The nanobody covered a mostly helical surface of a bacterial DUF433 domain-containing protein. Aromatic and aliphatic side chains surrounded a glycine in this patch, with a cysteine and charged residues toward one side and an asparagine and a glutamate toward another.

Target sequence: MTQSQLEQQLLSLTPVEKAQAIQILTQTLQNETSGITKTPGVCGGAACIANTRIPVWVLVGYRRLKISDAELLKCYPTLTAIDLVNAWAYAAAYGEEIEQAIRDNEQG

Starting nanobody sequence: QVQLVESGGGLVQAGGSLRLSCAASGFTDDSYIMAWFRRAPGKEREFVAAIIWKVGSTYYADSVKGRFTISRDHAKNTVSLQMNSLRPEDTAVYYCAAKDLFNFNPVRPSLYGYWGQGTRVTVSA

This is the structural model for those sequences.
């Protein structure tokens, strides 16, 4: 399937179908070891590095303060470089969610 | 358990310099942020500077950038604030504070769980 064909199919979906597709794709990516999980009751349900309580939005916040990946790994010794790759991929895919979380933290 | 004790406050003339120190004890790891906040008479606490203890990255309020320098000494478990080119509006009680890295935003005092008693700085005109 070409990129243009995929785009046409996605744009033709009804709102309900789009929501279902997003859910299916999200589950498939997490089953393919995305490394990011949302768990009710953990960090308010925020997307976290799997098996940790470290939210992606927190990592993005410190990155915006110019903290390098190497420095982040020193600050969070339980994380691996792959965990940060997964966090950055998540942030690229779900930018509005991450922006909203950062805005919410800034406002209190 | 965790204790923060400030020192180094005093009276200084405008244009002068002063160095504050904060002795930290009781932390179980080194994954935290140390910061200085200040409270001028009749005002809310305001952020001055922060340092991520493990890696040494620093952040400053715009009002002090270029004049103040925050630093850390691992051997002494201290954080210092070198304050140069002091102005009368820098007059305040200065507080040392600490927070963990599991919540973001180093400028919000409500996210800091540990506080010192404060040290007074008076800058005369």
């Amino acid at each position: 399937m070409t990129q243009s064909q995929l785009e046409q199919q996605l744009l033709s979906l009804t709102p309900v179908e789009k929501a279902q597709a997003i859910q299916i794709l999200t589950q498939t990516l997490q089953n393919e070891t995305s490394g990011i999980t949302k768990t009710p009751g953990v960090c308010g349900g925020a997307a976290c590095i799997a098996n940790t309580r470290i939210p992606v939005w927190v990592l993005v916040g410190y990155r915006r303060l110019k903290i390098s990946d190497a420095e982040l790994l020193k600050c969070y010794p339980t994380l691996t470089a792959i965990d940060l790759v997964n966090a950055w991929a998540y942030a690229a895919a779900y930018g509005e969610e991450i922006e909203q979380a950062i805005r919410d933290n800034e406002q209190g | 358990q965790v204790q923060l004790v400030e020192s180094g406050g005093g009276l200084v003339q405008a244009g002068g310099s002063l160095r504050l120190s904060c002795a930290a004890s009781g932390f179980t790891d080194d994954s935290y942020i140390m910061a200085w906040f200040r409270r001028a008479p009749g005002k809310e606490r305001e952020f001055v500077a922060a340092i991520i203890w493990k890696v040494g990255s620093t952040y400053y309020a715009d009002s002090v950038k270029g004049r103040f320098t925050i630093s850390r000494d691992h051997a002494k478990n201290t954080v210092s604030l070198q304050m140069n080119s002091l102005r009368p509006e820098d007059t305040a009680v200065y507080y040392c504070a600490a927070k963990d890295l599991f919540n973001f935003n180093p400028v919000r005092p409500s996210l800091y769980g540990y506080w010192g008693q404060g040290t007074r700085v008076t800058v005369s005109a």

All structures and binding effects described here were computed, not measured. Residues are numbered sequentially along each chain, not by an antibody scheme.

In the starting model, the binder's CDR2 lay against target Leu65, Ile67, Glu71, Lys74 and Cys75, while CDR1 reached target Tyr62 and Cys75. CDR3 spread across the surface around target Tyr62 and extended to target Asn105.

## Mutant 1: P106L

Pro106 in the binder's CDR3 rested against target Leu65 and was replaced with leucine. The mutant ranked better than the start and became the best design so far. Leu106 touched the same residue, while binder Tyr59 gained a hydrogen bond to the Leu65 backbone and other contacts came and went. Leucine may have suited this nonpolar neighbor better, or removing proline may have let the loop settle differently.

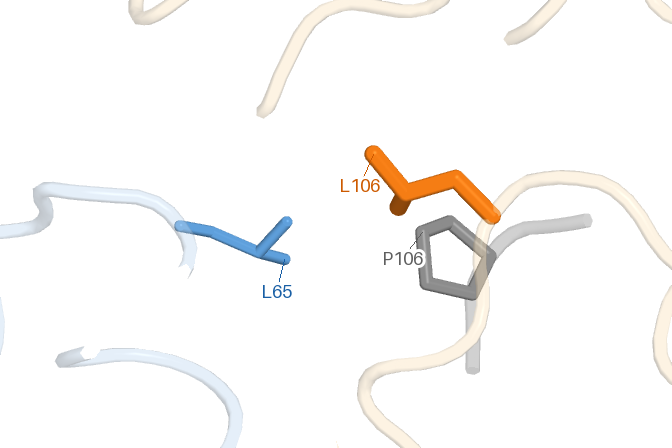
P106L is shown beside target Leu65, with the old side chain in gray, the new one in orange and the target in blue. Throughout, dashed lines are the polar contacts of just the one model drawn; the discussion ignores those that don't recur across predictions.

## Mutant 2: V55L and F102L

Leucine replaced both CDR2 Val55, which touched target Glu71, Lys74 and Cys75, and CDR3 Phe102, which only grazed target Val58. Predicted binding was essentially unchanged, and neither replacement was kept. Leu55 traded target Lys74 for Ile67, and Leu102 remained peripheral, so the pair probably offered little net gain in packing.

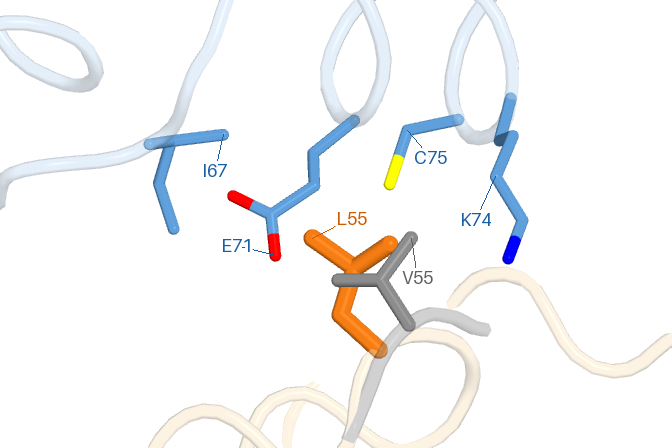
V55L is shown with target Ile67, Glu71, Lys74 and Cys75.

## Mutant 3: N103S

CDR3 Asn103 hydrogen-bonded to target Tyr62 through its backbone and to target Asn105 through its side chain. With serine in its place, the design ranked about the same, and asparagine stayed. Ser103 preserved the backbone bond but lost the one to target Asn105, suggesting that this side-chain bond contributed little.

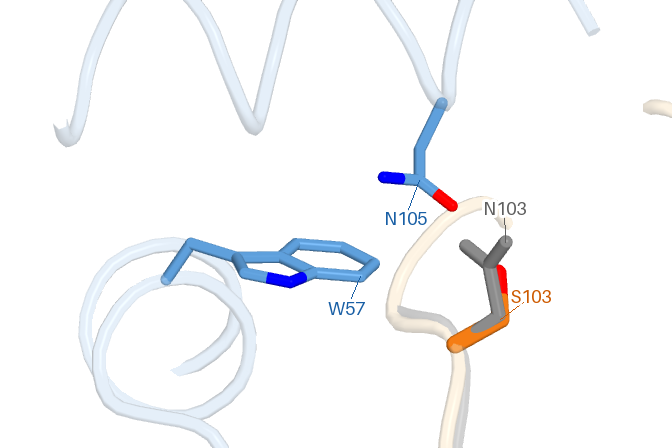
N103S is shown with target Trp57 and Asn105.

## Mutant 4: V55T and F104W

Threonine replaced binder Val55, which lay against target Glu71, Lys74 and Cys75. Tryptophan replaced CDR3 Phe104, which sat among target Trp57, Gly61, Tyr62, Leu65 and Ile102. Predicted binding was greatly reduced, and the pair was dropped.

Trp104 additionally reached target Val58 and Glu106, whereas Thr55 held only Glu71. The larger ring may have fitted awkwardly, or the polar threonine may have weakened CDR2 packing. Either way, a wider reach did not ensure a better design.

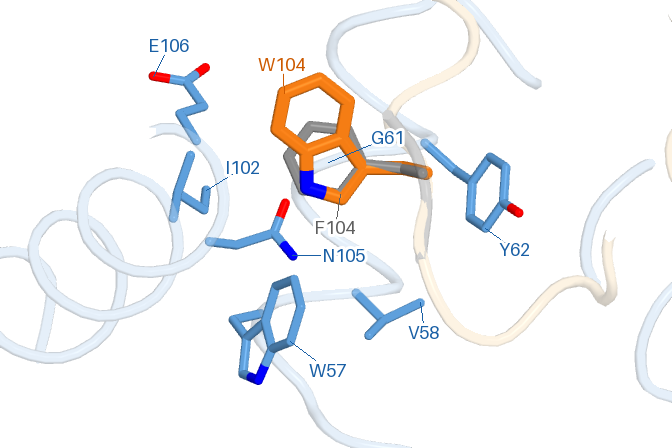
F104W is shown with target Trp57, Val58, Gly61, Tyr62, Ile102, Asn105 and Glu106.

## Mutant 5: I33R and V55A

CDR1 Ile33, which contacted target Tyr62, became arginine, and binder Val55, beside target Glu71, Lys74 and Cys75, became alanine. This mutant ranked far worse and was discarded. It could not be placed reliably on the target, so no contacts were available to explain the result. A long, charged side chain near the interface and lost CDR2 packing were both possible causes.

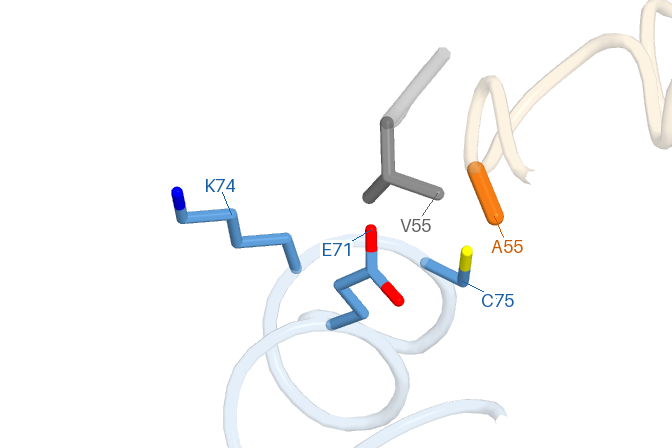
V55A is shown with target Glu71, Lys74 and Cys75.

## Mutant 6: F102W

Binder Phe102, in only faint contact with target Val58, was enlarged to tryptophan. The replacement made no appreciable difference to predicted binding and was not retained. Trp102 engaged the target just as lightly, as would be expected of a position at the rim of the interface.

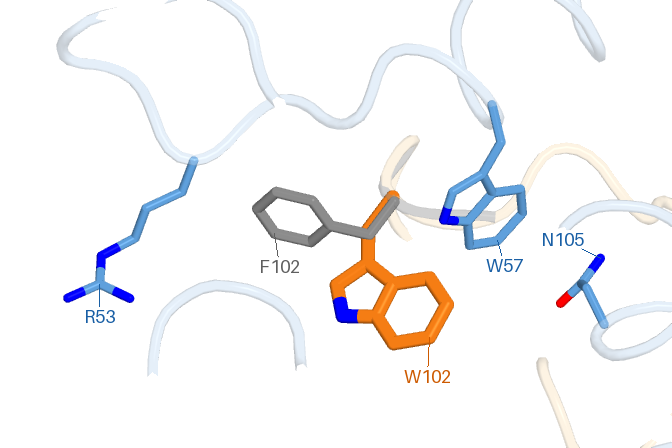
F102W is shown with target Arg53, Trp57 and Asn105.

## Mutant 7: F104Y and N105L

Binder Phe104, lodged among target Trp57, Gly61, Tyr62, Leu65 and Ile102, became tyrosine. Its CDR3 neighbor Asn105, which had no consistent partner, became leucine. Together the replacements were predicted to improve binding greatly, and this became the best design so far.

Tyr104 stayed against target Trp57, Gly61 and Tyr62, gave up Leu65 and Ile102, and formed hydrogen bonds to target Asn105 and Glu106. Binder Leu105 also lay against those last two residues. Tyrosine plausibly suited a site with both nonpolar and polar parts, since its ring could cover the glycine while its hydroxyl reached polar partners. This mutant alone could not apportion the credit.

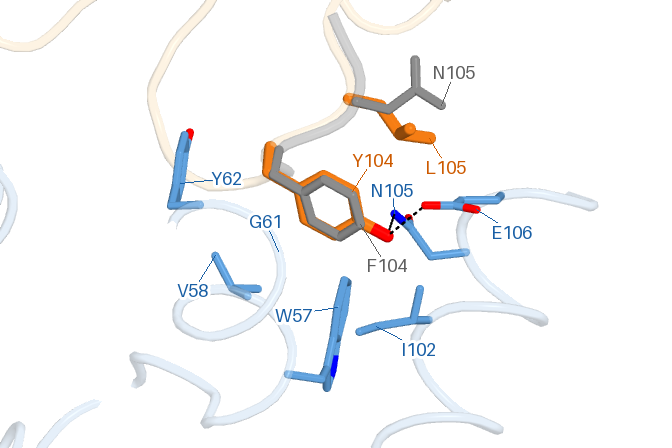
F104Y and N105L are shown with target Trp57, Val58, Gly61, Tyr62, Ile102, Asn105 and Glu106.

## Mutant 8: Y59K and L101Y

Lysine replaced CDR2 Tyr59, which leaned on target Leu65 and hydrogen-bonded to its backbone. Tyrosine replaced CDR3 Leu101, which touched target Tyr62 and Cys75 and bonded through its own backbone to Tyr62 and Tyr76. The design ranked far worse and was set aside.

Lys59 made no lasting contact. Tyr101 kept the backbone bonds and added a bond to the backbone of target Cys75, but its packing moved from Tyr62 to Tyr76. Either the lost hold on target Leu65 or the added bulk at binder position 101 could have been responsible.

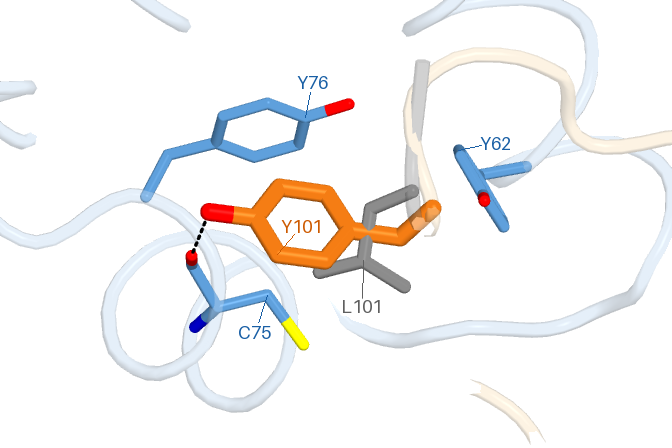
L101Y is shown with target Tyr62, Cys75 and Tyr76.

## Mutant 9: K54Y and Y104I

CDR2 Lys54, which lay alongside target Lys74, became tyrosine. Binder Tyr104, which covered target Trp57, Gly61 and Tyr62 and bonded to target Asn105 and Glu106, became isoleucine. Predicted binding was sharply reduced, and neither replacement was carried forward. No trustworthy model of the complex emerged. Isoleucine lacks both the flat ring and the hydroxyl, a likely handicap, although K54Y may have contributed.

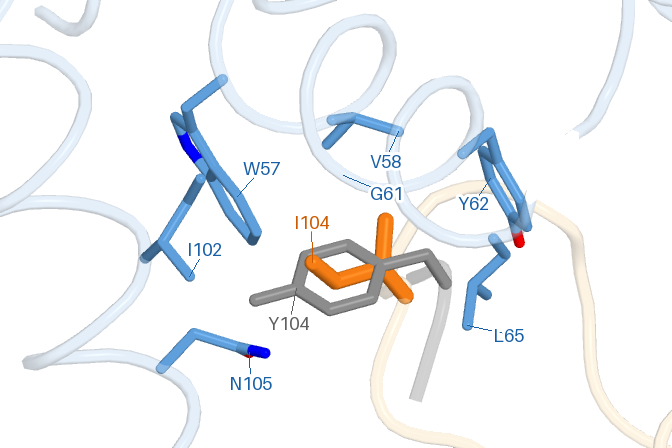
Y104I is shown with target Trp57, Val58, Gly61, Tyr62, Leu65, Ile102 and Asn105.

## Mutant 10: V55P and Y59V

Within CDR2, proline replaced Val55, next to target Glu71, Lys74 and Cys75, and valine replaced Tyr59, a partner of target Leu65. The pair was predicted to impair binding severely and was dropped.

Pro55 kept the old contacts, but Val59 lost both the packing and the hydrogen bond at target Leu65. As in mutant 8, the loss of Tyr59 was a plausible cause, though proline could also have strained the loop.

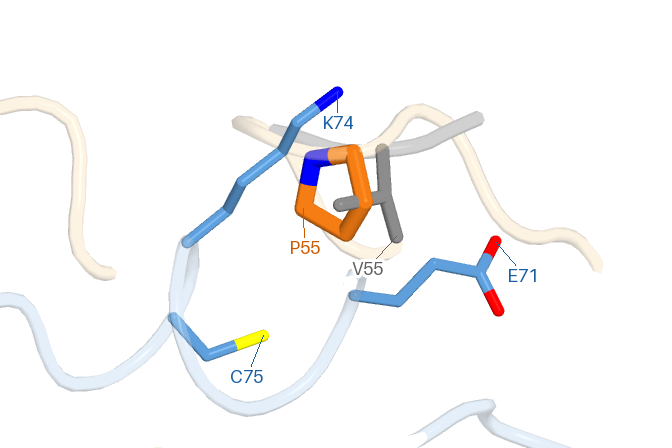
V55P is shown with target Glu71, Lys74 and Cys75.

## Mutant 11: N103Y

Binder Asn103, hydrogen-bonded to target Tyr62 and Asn105, was changed to tyrosine. The result ranked far worse, so asparagine remained.

Tyr103 kept its backbone bond and met target Trp57, but binder residues 103, 104 and 105 all lost their contacts with target Asn105. Because serine had been tolerated earlier, the loss of the asparagine's own bond seemed an insufficient explanation. More likely, the bulky ring disturbed the seating of its neighbors.

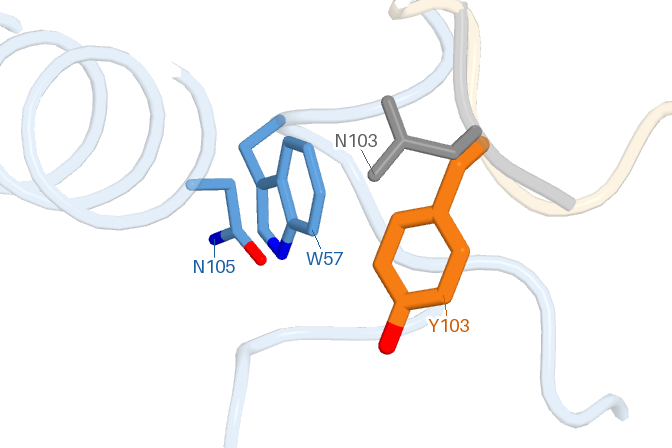
N103Y is shown with target Trp57 and Asn105.

## Mutant 12: I33A and L105N

Binder Ile33, by now only brushing target Tyr62, was shortened to alanine. Binder Leu105, against target Asn105 and Glu106, was returned to asparagine. Predicted binding was about the same, and the best design so far stood.

Ala33 had no stable contact, while the restored asparagine hydrogen-bonded to target Glu106. Leucine thus appeared dispensable, pointing to Tyr104 as the main source of the gain in mutant 7, although I33A made the comparison imperfect.

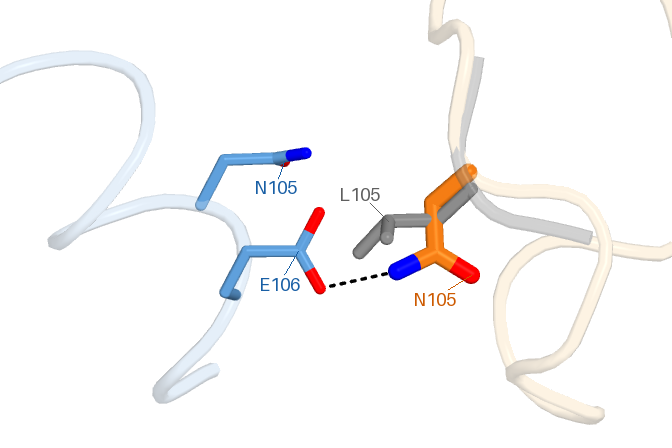
L105N is shown with target Asn105 and Glu106.

## Mutant 13: I33R and Y104A

Arginine replaced binder Ile33, at the fringe of target Tyr62, and alanine replaced binder Tyr104, which stretched from target Trp57, Gly61 and Tyr62 to Asn105 and Glu106. The mutant ranked far worse and was not kept. Its position on the target was uncertain. Removing the ring probably left a gap, but Arg33, also present in mutant 5, could have done harm of its own.

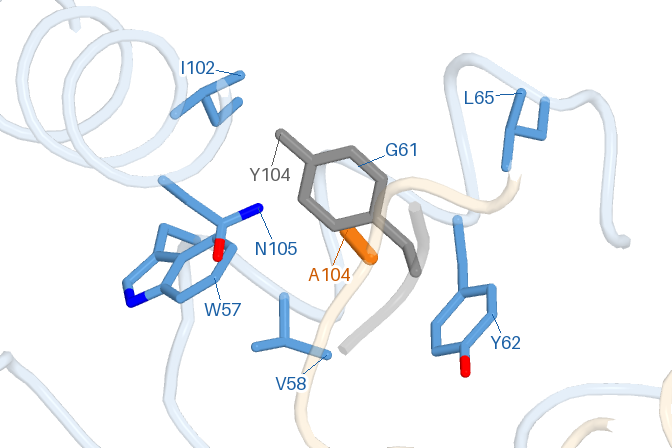
Y104A is shown with target Trp57, Val58, Gly61, Tyr62, Leu65, Ile102 and Asn105.

## Mutant 14: N103Q and Y104M

Binder Asn103 and Tyr104, both engaged with target Tyr62 and Asn105, became glutamine and methionine. A large reduction in predicted binding followed, and the pair was discarded. The modelled complex was too uncertain for its contacts to be read. Flexible methionine may have been a poor substitute for a rigid, hydrogen-bonding ring, and the longer glutamine may have crowded the loop.

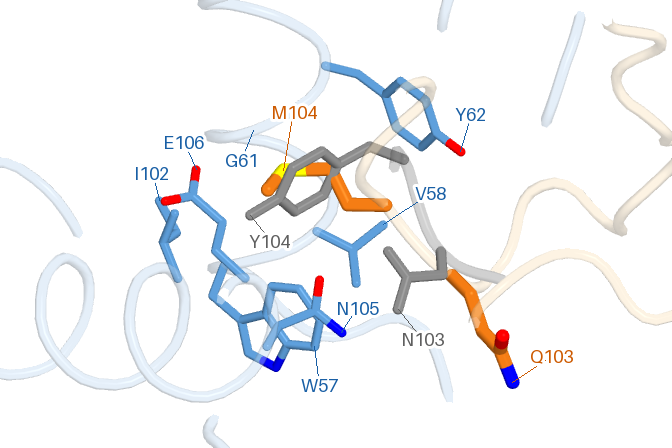
Y104M and N103Q are shown with target Trp57, Val58, Gly61, Tyr62, Ile102, Asn105 and Glu106.

## Mutant 15: K54A and F102D

Alanine replaced binder Lys54, which touched target Lys74, and aspartate replaced binder Phe102, which skimmed target Val58 and Tyr62. Predicted binding was improved, making this the best design so far.

Ala54 settled against target Cys75, and Asp102 stayed marginal. Binder Ser31, Ile33 and Leu101 regained contacts with target Cys75, Tyr62 and Tyr76, respectively. Removing a lysine from beside another lysine may have relieved charge repulsion, and aspartate may have suited an exposed position. The effects of the two replacements were not separated.

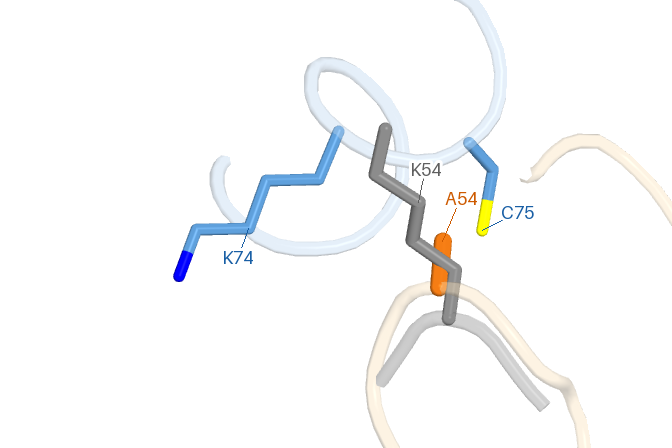
K54A is shown with target Lys74 and Cys75.

## Mutant 16: Y104V

Binder Tyr104, still lying on target Trp57, Gly61 and Tyr62 and bonded to target Asn105 and Glu106, was replaced with valine. This single replacement ranked far worse, and tyrosine was retained.

Val104 touched target Gly61, Tyr62 and Leu65 but lost Trp57 and the hydrogen bonds. With no accompanying replacement, this was the clearest evidence that a small nonpolar side chain could not stand in for tyrosine here.

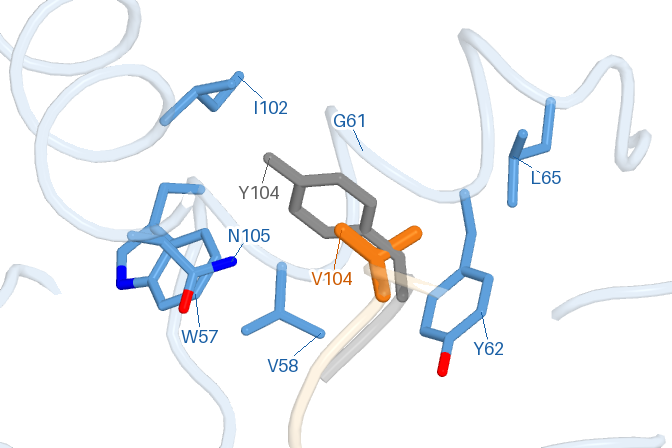
Y104V is shown with target Trp57, Val58, Gly61, Tyr62, Leu65, Ile102 and Asn105.

## The final design and the target's preferences

Mutant 15 was the best design overall and ranked far better than the start. It carried K54A, F102D, F104Y, N105L and P106L, and its interface was predicted with confidence.

Final nanobody sequence: QVQLVESGGGLVQAGGSLRLSCAASGFTDDSYIMAWFRRAPGKEREFVAAIIWAVGSTYYADSVKGRFTISRDHAKNTVSLQMNSLRPEDTAVYYCAAKDLDNYLLVRPSLYGYWGQGTRVTVSA

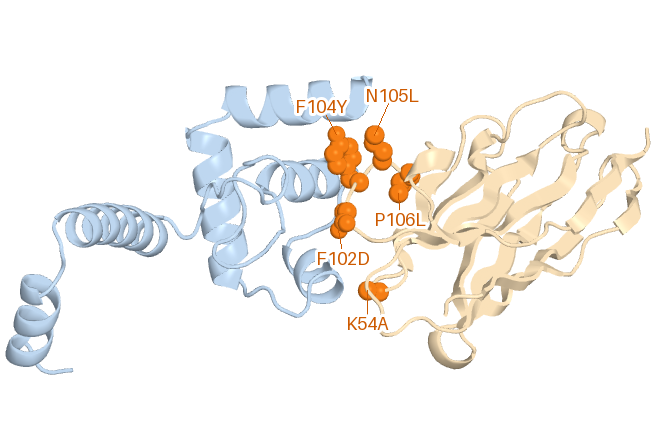
The final complex is shown with the target in pale blue, the binder in pale orange and the side chains that differ from the start as orange spheres.

Above all, the predictions favored tyrosine at binder position 104, with its ring over target Trp57, Gly61 and Tyr62 and hydrogen bonds to target Asn105 and Glu106. Around it, they favored leucine over proline at 106, against target Leu65, and a small polar residue, asparagine or serine, at 103. Binder Leu101 and Asn103 tied the CDR3 backbone to the target's tyrosines. In CDR2, the preferred design had Tyr59 on target Leu65, a modest aliphatic side chain at 55 and alanine at 54, the last tested only together with Asp102. Binder Ser31, Ile52 and Arg108 also made contacts but were never varied, whereas positions 102 and 105 accepted quite different side chains.

The predictions argued most directly against valine at binder position 104 and tyrosine at 103. Alanine, isoleucine, methionine or tryptophan at 104, loss of Tyr59, arginine at 33, tyrosine at 54 or 101, and threonine, alanine or proline at 55 appeared only in double mutants that ranked far worse. These replacements also seemed best avoided, although their individual costs remained uncertain.